Engineer: An arginine on a loop of the target, a DUF6894 domain-containing protein from Bradyrhizobium, meets this antibody Fv through a salt bridge, a hydrogen bond and packing.

The target is: MQTFYFDRKDGVPIRDRIGKQFSSDAEAIEYSKTLAAHFRKEAPAEPDLAIVVVSESGREIHREPVHPAAIS

The starting Fv is: VH: QVQLVQSGAEVKKPGASVKVSCKASGYTSTLQLINWMRQAPGQGLEWMGWIFTFDGDTTYADKFQGRVTFTLDTSISTAYMELSRLRSDDTAVYYCARQESRFESVDGAPDIWGQGTLVTVSS VL: DVVMTQSPLSLPVTLGQPASISCRSSQSLRNIYGRTYLHWYLQKPGQSPQLLIYLASNRASGVPDRFSGSGSGTDFTLKISRVEAEDVGVYYCMQDSNALGTFGQGTKLEIK

In silico complex, binder last:
Amino acid sequence: MQTFYFDRKDGVPIRDRIGKQFSSDAEAIEYSKTLAAHFRKEAPAEPDLAIVVVSESGREIHREPVHPAAIS
Amino acid sequence: QVQLVQSGAEVKKPGASVKVSCKASGYTSTLQLINWMRQAPGQGLEWMGWIFTFDGDTTYADKFQGRVTFTLDTSISTAYMELSRLRSDDTAVYYCARQESRFESVDGAPDIWGQGTLVTVSS
Amino acid sequence: DVVMTQSPLSLPVTLGQPASISCRSSQSLRNIYGRTYLHWYLQKPGQSPQLLIYLASNRASGVPDRFSGSGSGTDFTLKISRVEAEDVGVYYCMQDSNALGTFGQGTKLEIK
Repeated sequence: MQTFYFDRKDGVPIRDRIGKQFSSDAEAIEYSKTLAAHFRKEAPAEPDLAIVVVSESGREIHREPVHPAAIS
Repeated sequence: QVQLVQSGAEVKKPGASVKVSCKASGYTSTLQLINWMRQAPGQGLEWMGWIFTFDGDTTYADKFQGRVTFTLDTSISTAYMELSRLRSDDTAVYYCARQESRFESVDGAPDIWGQGTLVTVSS
Repeated sequence: DVVMTQSPLSLPVTLGQPASISCRSSQSLRNIYGRTYLHWYLQKPGQSPQLLIYLASNRASGVPDRFSGSGSGTDFTLKISRVEAEDVGVYYCMQDSNALGTFGQGTKLEIK
């Protein structure tokens, strides 16, 4: 089990001060997708918003865009 | 305007359980923390823990670990606190309070409180 | 566990005079990102607590500007520049720096 942090980023990072424990990076990444889907509904006017998955050592593991740009 | 309305007063015997409800009306977010506190007669406030409305994750104060459970029914915007194996010193007013977000750049204090629920434990 | 200690526990004040309440924590309330997770509440007689100050120094919505908070690290102060009759009640400091909350014992403010 490790603690991961789920920061919001739209230029300046907004830190997740609490974190959440997962047994793997993959589980934490999947959680970031559920958060992104939620923010997609609540922050439609923030096109560059992303959820940044940060390990307990401070390393960025993943960046999940809240509003997927026209990704083909 | 957001309001938290709690269930009515309860009288319980030692050894029983109590479940207090906290219903949100008005606009609510699914990224809130719902905190639970209590206040024994003539005493100060005591923090019991919180539940995260997004995924139901909980944190309990050590004193209440194993006796308290927080749950959600998101379909009716209601949080619950259940305290088991009641003792006379559990007699208190129980409060819920919302905390708008867990993220540090948003206001991080419990700011909207329910009206309180008196739970009396007596034999 | 973080212990929060308030002083004084009882505070009689003359109307129109300033009041000051101290709160000390057993460890720093400043997180690694520079936020200070110290809040102040007023519980008026017969009412639920109401938030006055959050993050050490920010006034909550609707709170008069005669209330101010200051301090950092472990030592915090709530000031009322001019006490009014409606300010009677019990004041609590509260910390949640580790997502684990703790209240101070309370300070009862009374008009003398």

Analyst: That is target Arg17, numbering sequentially along each chain. All structures and binding effects here are computed, so experiments might disagree.

Engineer: The first step puts lysine in place of heavy-chain Glu100, tyrosine in place of heavy-chain Glu104 and proline in place of light-chain Leu100. None of the originals makes steady contact. Does this strengthen or weaken the complex?

Analyst: It is predicted to weaken it, so the start remains the parent sequence. No reliable pose emerges to explain why.

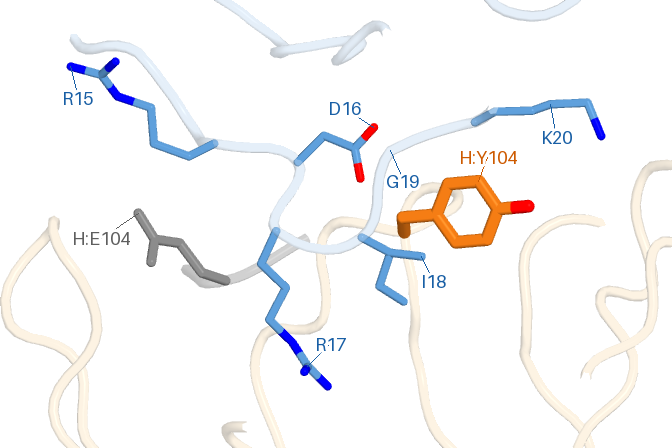
Tyrosine in place of heavy-chain Glu104 is overlaid on the parent pose near target Arg15 to Lys20, with the old side chain gray, the new orange and the target blue. Only one of the repeated predictions is pictured each time, with dashes for its possible hydrogen bonds; only those that persist from model to model count as bonds in the text.

Engineer: Heavy-chain Leu31 touches target His38 and Phe39, heavy-chain Asp55 bonds with target Lys20 and Tyr31, and heavy-chain Phe103 contacts target Phe6, Asp16 and Phe39. Do valine, asparagine and leucine in their respective places reduce affinity?

Analyst: Yes, predicted affinity falls sharply. The pose is uncertain, though smaller hydrophobic side chains and a lost charge could all contribute.

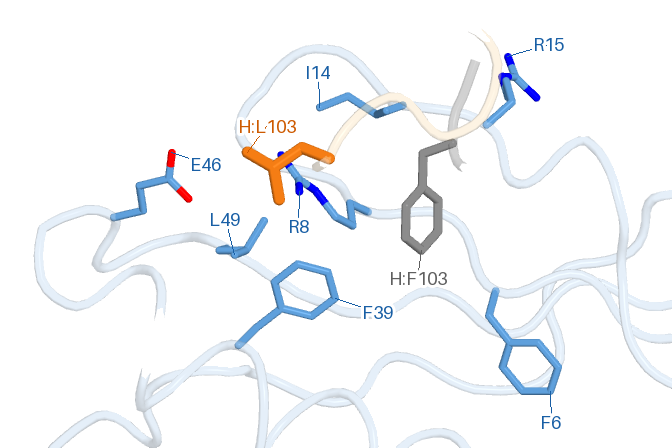
Leucine in place of heavy-chain Phe103 is overlaid on the parent pose near target Phe6, Arg8 and Phe39.

Engineer: Heavy-chain Gln99 grazes target Arg17, and light-chain Asn98 has no steady partner. Is glutamate in place of the first, with glycine in place of the second, favourable?

Analyst: Yes, it is modelled as favourable, and both join the parent sequence. Heavy-chain Glu99 forms a salt bridge with target Arg17, while the glycine brushes target Arg17 and Ile18. Charge pairing plausibly helps, but neither mutation is isolated.

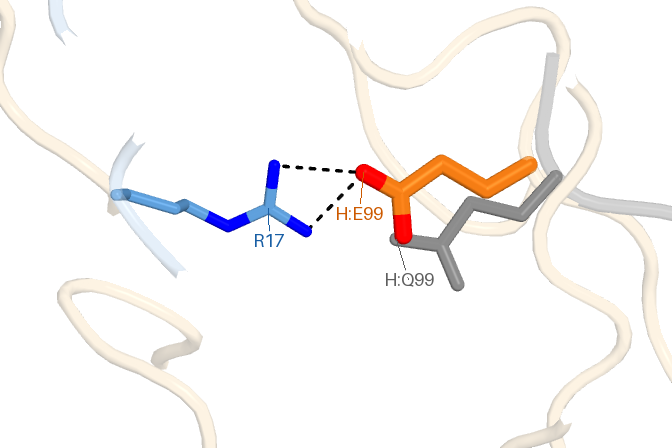
Glutamate in place of heavy-chain Gln99 appears with target Arg17.

Engineer: Next come tyrosines in place of heavy-chain Ser101 and Ser105, and aspartate in place of light-chain Asn31. The first serine lacks steady contact, the second skims target Arg8 and Ile14, and the asparagine skims target Arg15. Is this the better binder?

Analyst: Yes, predicted better, and all three carry forward. Heavy-chain Tyr101, in CDR-H3, lies against target Arg8, Leu35 and Phe39, the aspartate meets target Arg15, and the other tyrosine finds no steady partner. Added aromatic packing may outweigh contacts lost elsewhere, though the credit cannot be divided.

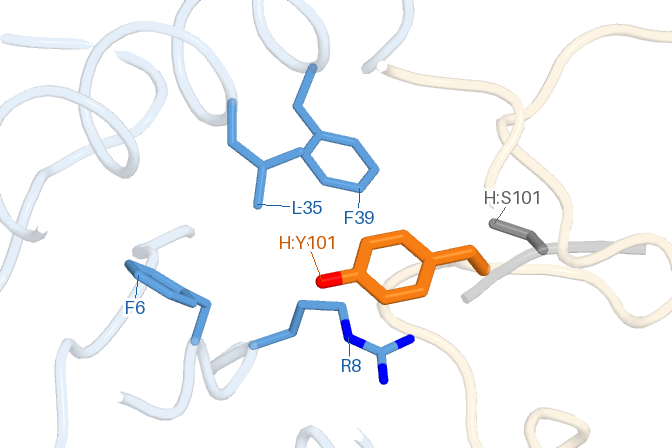
Tyrosine in place of heavy-chain Ser101 appears with target Phe6, Arg8, Leu35 and Phe39.

Engineer: Heavy-chain Phe54 covers the target helix at Tyr31, Thr34, Leu35 and His38, and heavy-chain Arg102 makes a backbone hydrogen bond to target Arg8. Do leucine and proline in their respective places strengthen or weaken the complex?

Analyst: They weaken the modelled complex. Proline keeps the bond, but leucine retains only target His38, suggesting that the helix prefers a broad ring. Proline may also distort its loop.

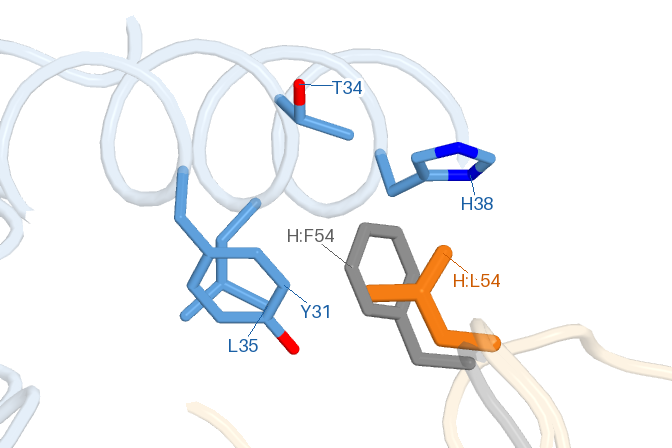
Leucine in place of heavy-chain Phe54 appears with target Tyr31, Thr34, Leu35 and His38.

Engineer: Take glutamine in place of heavy-chain Phe52, which grazes target Tyr31 and Leu35, alanine in place of heavy-chain Arg102, bonded to target Arg8, and serine in place of the unengaged heavy-chain Tyr105. Does affinity drop?

Analyst: Yes, computed affinity decreases. Glutamine reaches target Ile18, but alanine and serine make no lasting contact. Losing the backbone bond may be part of the cost.

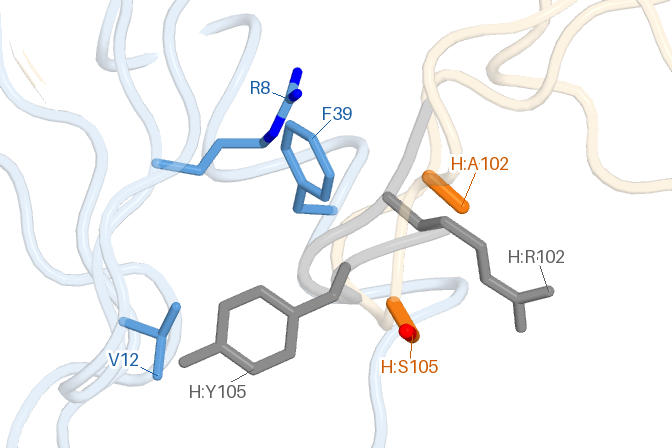
Alanine and serine in place of heavy-chain Arg102 and Tyr105 appear with target Arg8, Val12 and Phe39.

Engineer: Heavy-chain Ser29 brushes target Glu42, heavy-chain Tyr101 contacts target Arg8, Leu35 and Phe39, and light-chain Tyr37 rests against target Arg17. Are tryptophan, lysine and asparagine in their respective places favourable?

Analyst: No, strongly unfavourable in the prediction. The pose shifts, tryptophan has no steady partner, and lysine and asparagine only graze target Ile18 and Arg17, respectively. Removing two rings that lie against arginines probably hurts.

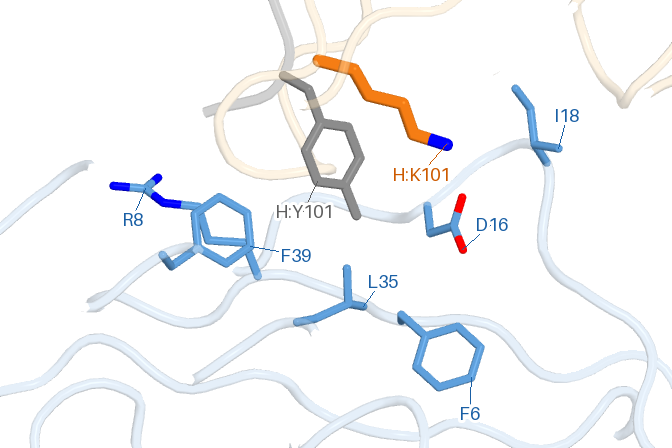
Lysine in place of heavy-chain Tyr101 appears with target Arg8, Ile18, Leu35 and Phe39.

Engineer: Light-chain Arg35 hydrogen-bonds to the backbone of target Pro13 and touches target Ile14. Does phenylalanine in its place make a better binder?

Analyst: No, predicted comparable, so the parent sequence stays. The ring just reaches target Pro13, but gains elsewhere, including a salt bridge between heavy-chain Asp107 and target Arg17, may compensate.

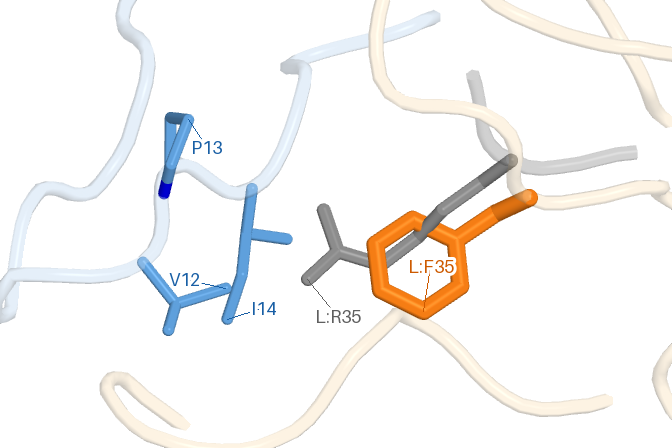
Phenylalanine in place of light-chain Arg35 appears with target Val12, Pro13 and Ile14.

Engineer: Consider threonine in place of heavy-chain Asp55, partner of target Lys20 and Tyr31, with phenylalanine in place of light-chain Tyr37, beside target Arg17. Is the complex stronger or weaker?

Analyst: Much weaker, as computed. Without a trustworthy pose, the contacts cannot show whether the missing charge or the missing tyrosine hydroxyl matters.

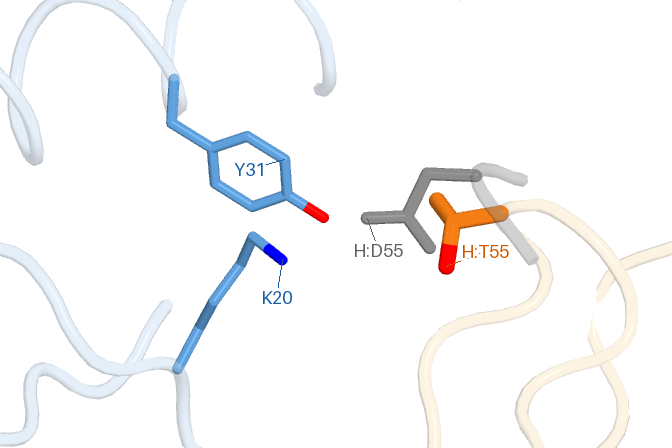
Threonine in place of heavy-chain Asp55 appears with target Lys20 and Tyr31.

Engineer: Does tyrosine in place of that same heavy-chain Asp55, on its own, reduce affinity?

Analyst: No, predicted affinity holds steady, and the parent sequence keeps aspartate. Tyrosine loses the salt bridge and hydrogen bond but still leans on target Tyr31, so this charge seems dispensable, at least when a ring replaces it.

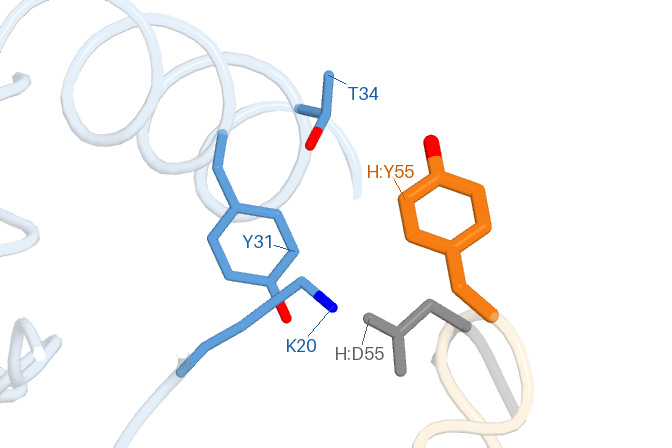
Tyrosine in place of heavy-chain Asp55 appears with target Lys20, Tyr31 and Thr34.

Engineer: Heavy-chain Tyr101, Arg102 and Asp107 engage target Arg8 through packing, a backbone bond and a salt bridge. Are glutamate, glutamine and glycine in their respective places favourable?

Analyst: No, they are expected to be unfavourable. Glutamate pairs with target Arg8 and Arg17, glutamine bonds to target Glu42, and glycine loses contact. The new salt bridges perhaps cannot repay the lost aromatic packing.

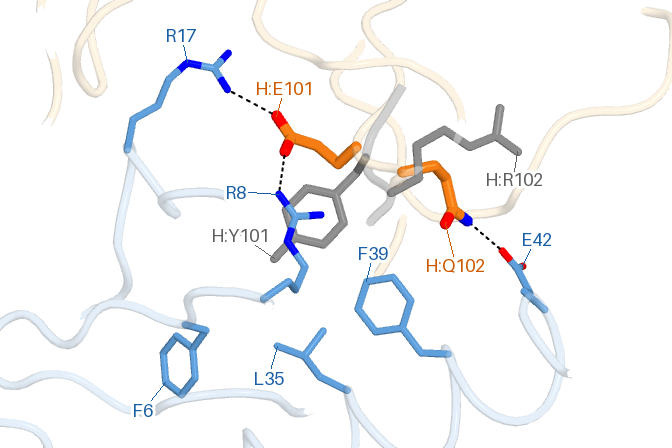
Glutamate and glutamine in place of heavy-chain Tyr101 and Arg102 appear with target Arg8, Arg17, Phe39 and Glu42.

Engineer: Now phenylalanine goes in place of heavy-chain Leu31, which touches target His38 and Phe39, with leucine and asparagine in place of heavy-chain Asp55 and Asp57, both paired with target Lys20. Is this the better binder?

Analyst: No, predicted far worse. Phenylalanine adds contact with target Leu35 and Glu42, but target Lys20 loses both salt bridges. It may need at least one acidic partner, though the bulkier ring could also be responsible.

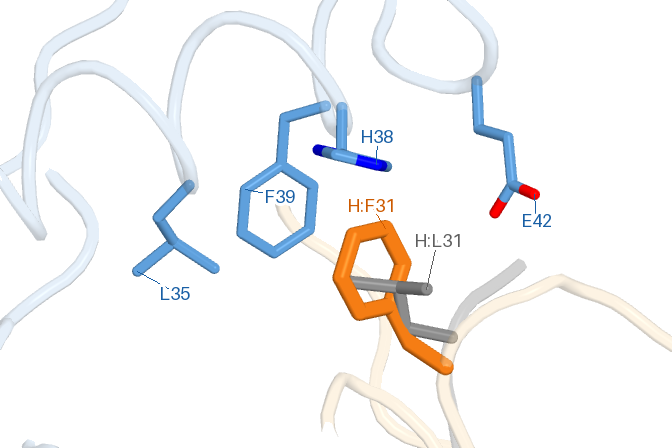
Phenylalanine in place of heavy-chain Leu31 appears with target Leu35, His38, Phe39 and Glu42.

Engineer: Does valine in place of heavy-chain Asp107, which pairs with target Arg8, strengthen or weaken the complex?

Analyst: Neither, by prediction, and it is not kept. Valine makes no steady contact, while heavy-chain Val106 settles against target Ile14, possibly offsetting the lost salt bridge.

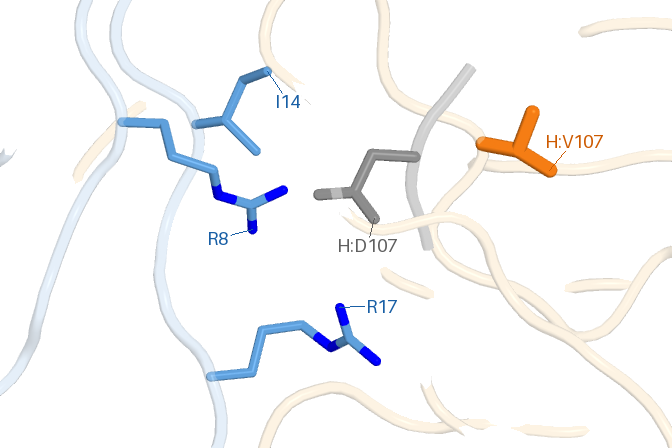
Valine in place of heavy-chain Asp107 appears with target Arg8, Ile14 and Arg17.

Engineer: Light-chain Tyr33, in CDR-L1, hydrogen-bonds to target Asp7 and lies along target Pro13, Ile14 and Arg15. Does lysine in its place reduce affinity?

Analyst: Yes, modelled affinity drops steeply. Lysine only skims target Pro13, and neighbouring light-chain contacts disappear too. A flexible cation probably cannot reproduce the ring's fit, particularly near target Arg15.

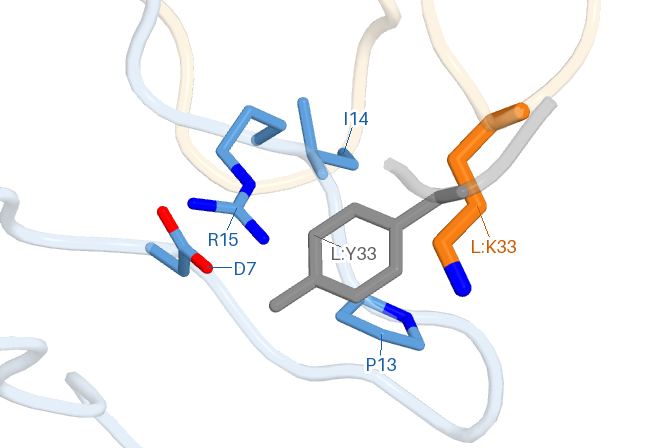
Lysine in place of light-chain Tyr33 appears with target Asp7, Pro13, Ile14 and Arg15.

Engineer: Light-chain Asp96 holds target Arg17 by a salt bridge and a backbone hydrogen bond. Is asparagine in its place favourable?

Analyst: Yes, predicted favourable, and it enters the parent sequence. Asparagine keeps the backbone bond and trades the salt bridge for packing, while heavy-chain Tyr101 gains hydrogen bonds to target Arg8 and Asp16. With heavy-chain Glu99 already paired to target Arg17, a second acid may be unnecessary and costly to bury.

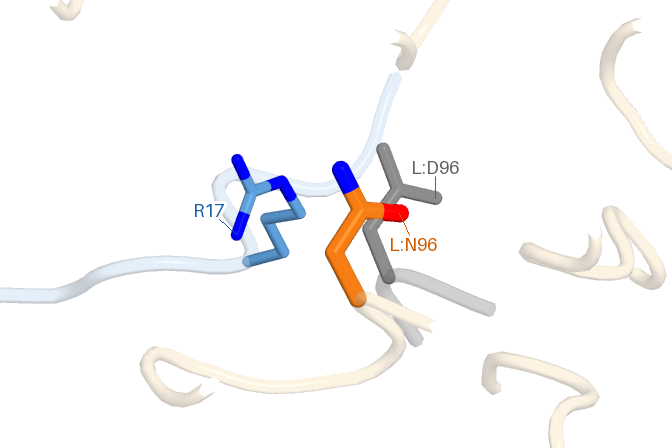
Asparagine in place of light-chain Asp96 appears with target Arg17.

Engineer: Heavy-chain Glu99 pairs with target Arg17, heavy-chain Glu104 touches target Pro44 near the like-charged target Asp10 and Glu46, and heavy-chain Tyr105 grazes target Ile14. Do proline, leucine and glutamate in their respective places make a better binder?

Analyst: No, predicted worse. Leucine touches target Ala43 and makes a backbone bond to target Arg8, glutamate makes only glancing contact, and proline loses the salt bridge. That loss may outweigh any relief of repulsion.

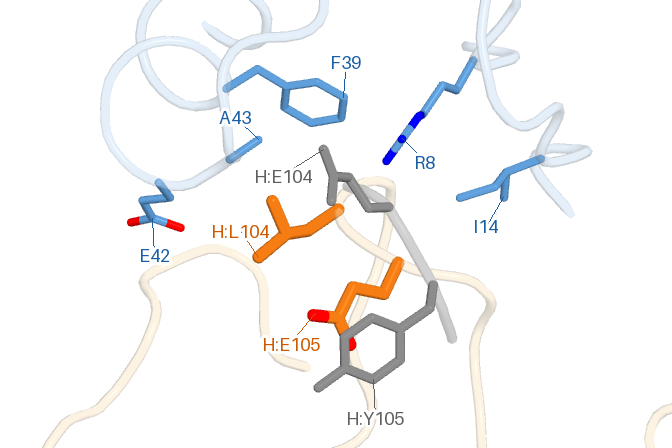
Leucine and glutamate in place of heavy-chain Glu104 and Tyr105 appear near target Arg8, Ile14 and Ala43, with the parent overlaid on the new pose.

Engineer: Which design is best overall?

Analyst: The one carrying heavy-chain Glu99, Tyr101 and Tyr105 with light-chain Asp31, Asn96 and Gly98. It is predicted to bind far better than the start, with a confidently modelled interface.

Its sequence is: VH: QVQLVQSGAEVKKPGASVKVSCKASGYTSTLQLINWMRQAPGQGLEWMGWIFTFDGDTTYADKFQGRVTFTLDTSISTAYMELSRLRSDDTAVYYCAREEYRFEYVDGAPDIWGQGTLVTVSS VL: DVVMTQSPLSLPVTLGQPASISCRSSQSLRDIYGRTYLHWYLQKPGQSPQLLIYLASNRASGVPDRFSGSGSGTDFTLKISRVEAEDVGVYYCMQNSGALGTFGQGTKLEIK

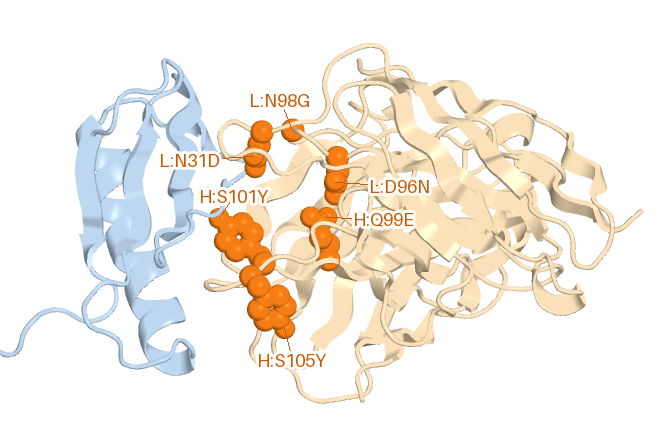
The whole complex shows the target pale blue, the binder pale orange and side chains that differ from the start as orange spheres.

Engineer: What does this target want from a binder?

Analyst: The predictions favour aromatic rings: light-chain Tyr33 along target Pro13 to Arg15, heavy-chain Phe54 on the helix, and heavy-chain Tyr101 and Phe103 around target Arg8 and Phe39. Only the first is supported by a single mutation. At target Arg17 they favour an acid at heavy-chain 99, a neutral amide at light-chain 96 and probably tyrosine at light-chain 37. At target Lys20 they suggest keeping an acid, such as heavy-chain Asp57. They argue against replacing those rings with smaller or charged side chains, and against assuming that every salt bridge helps.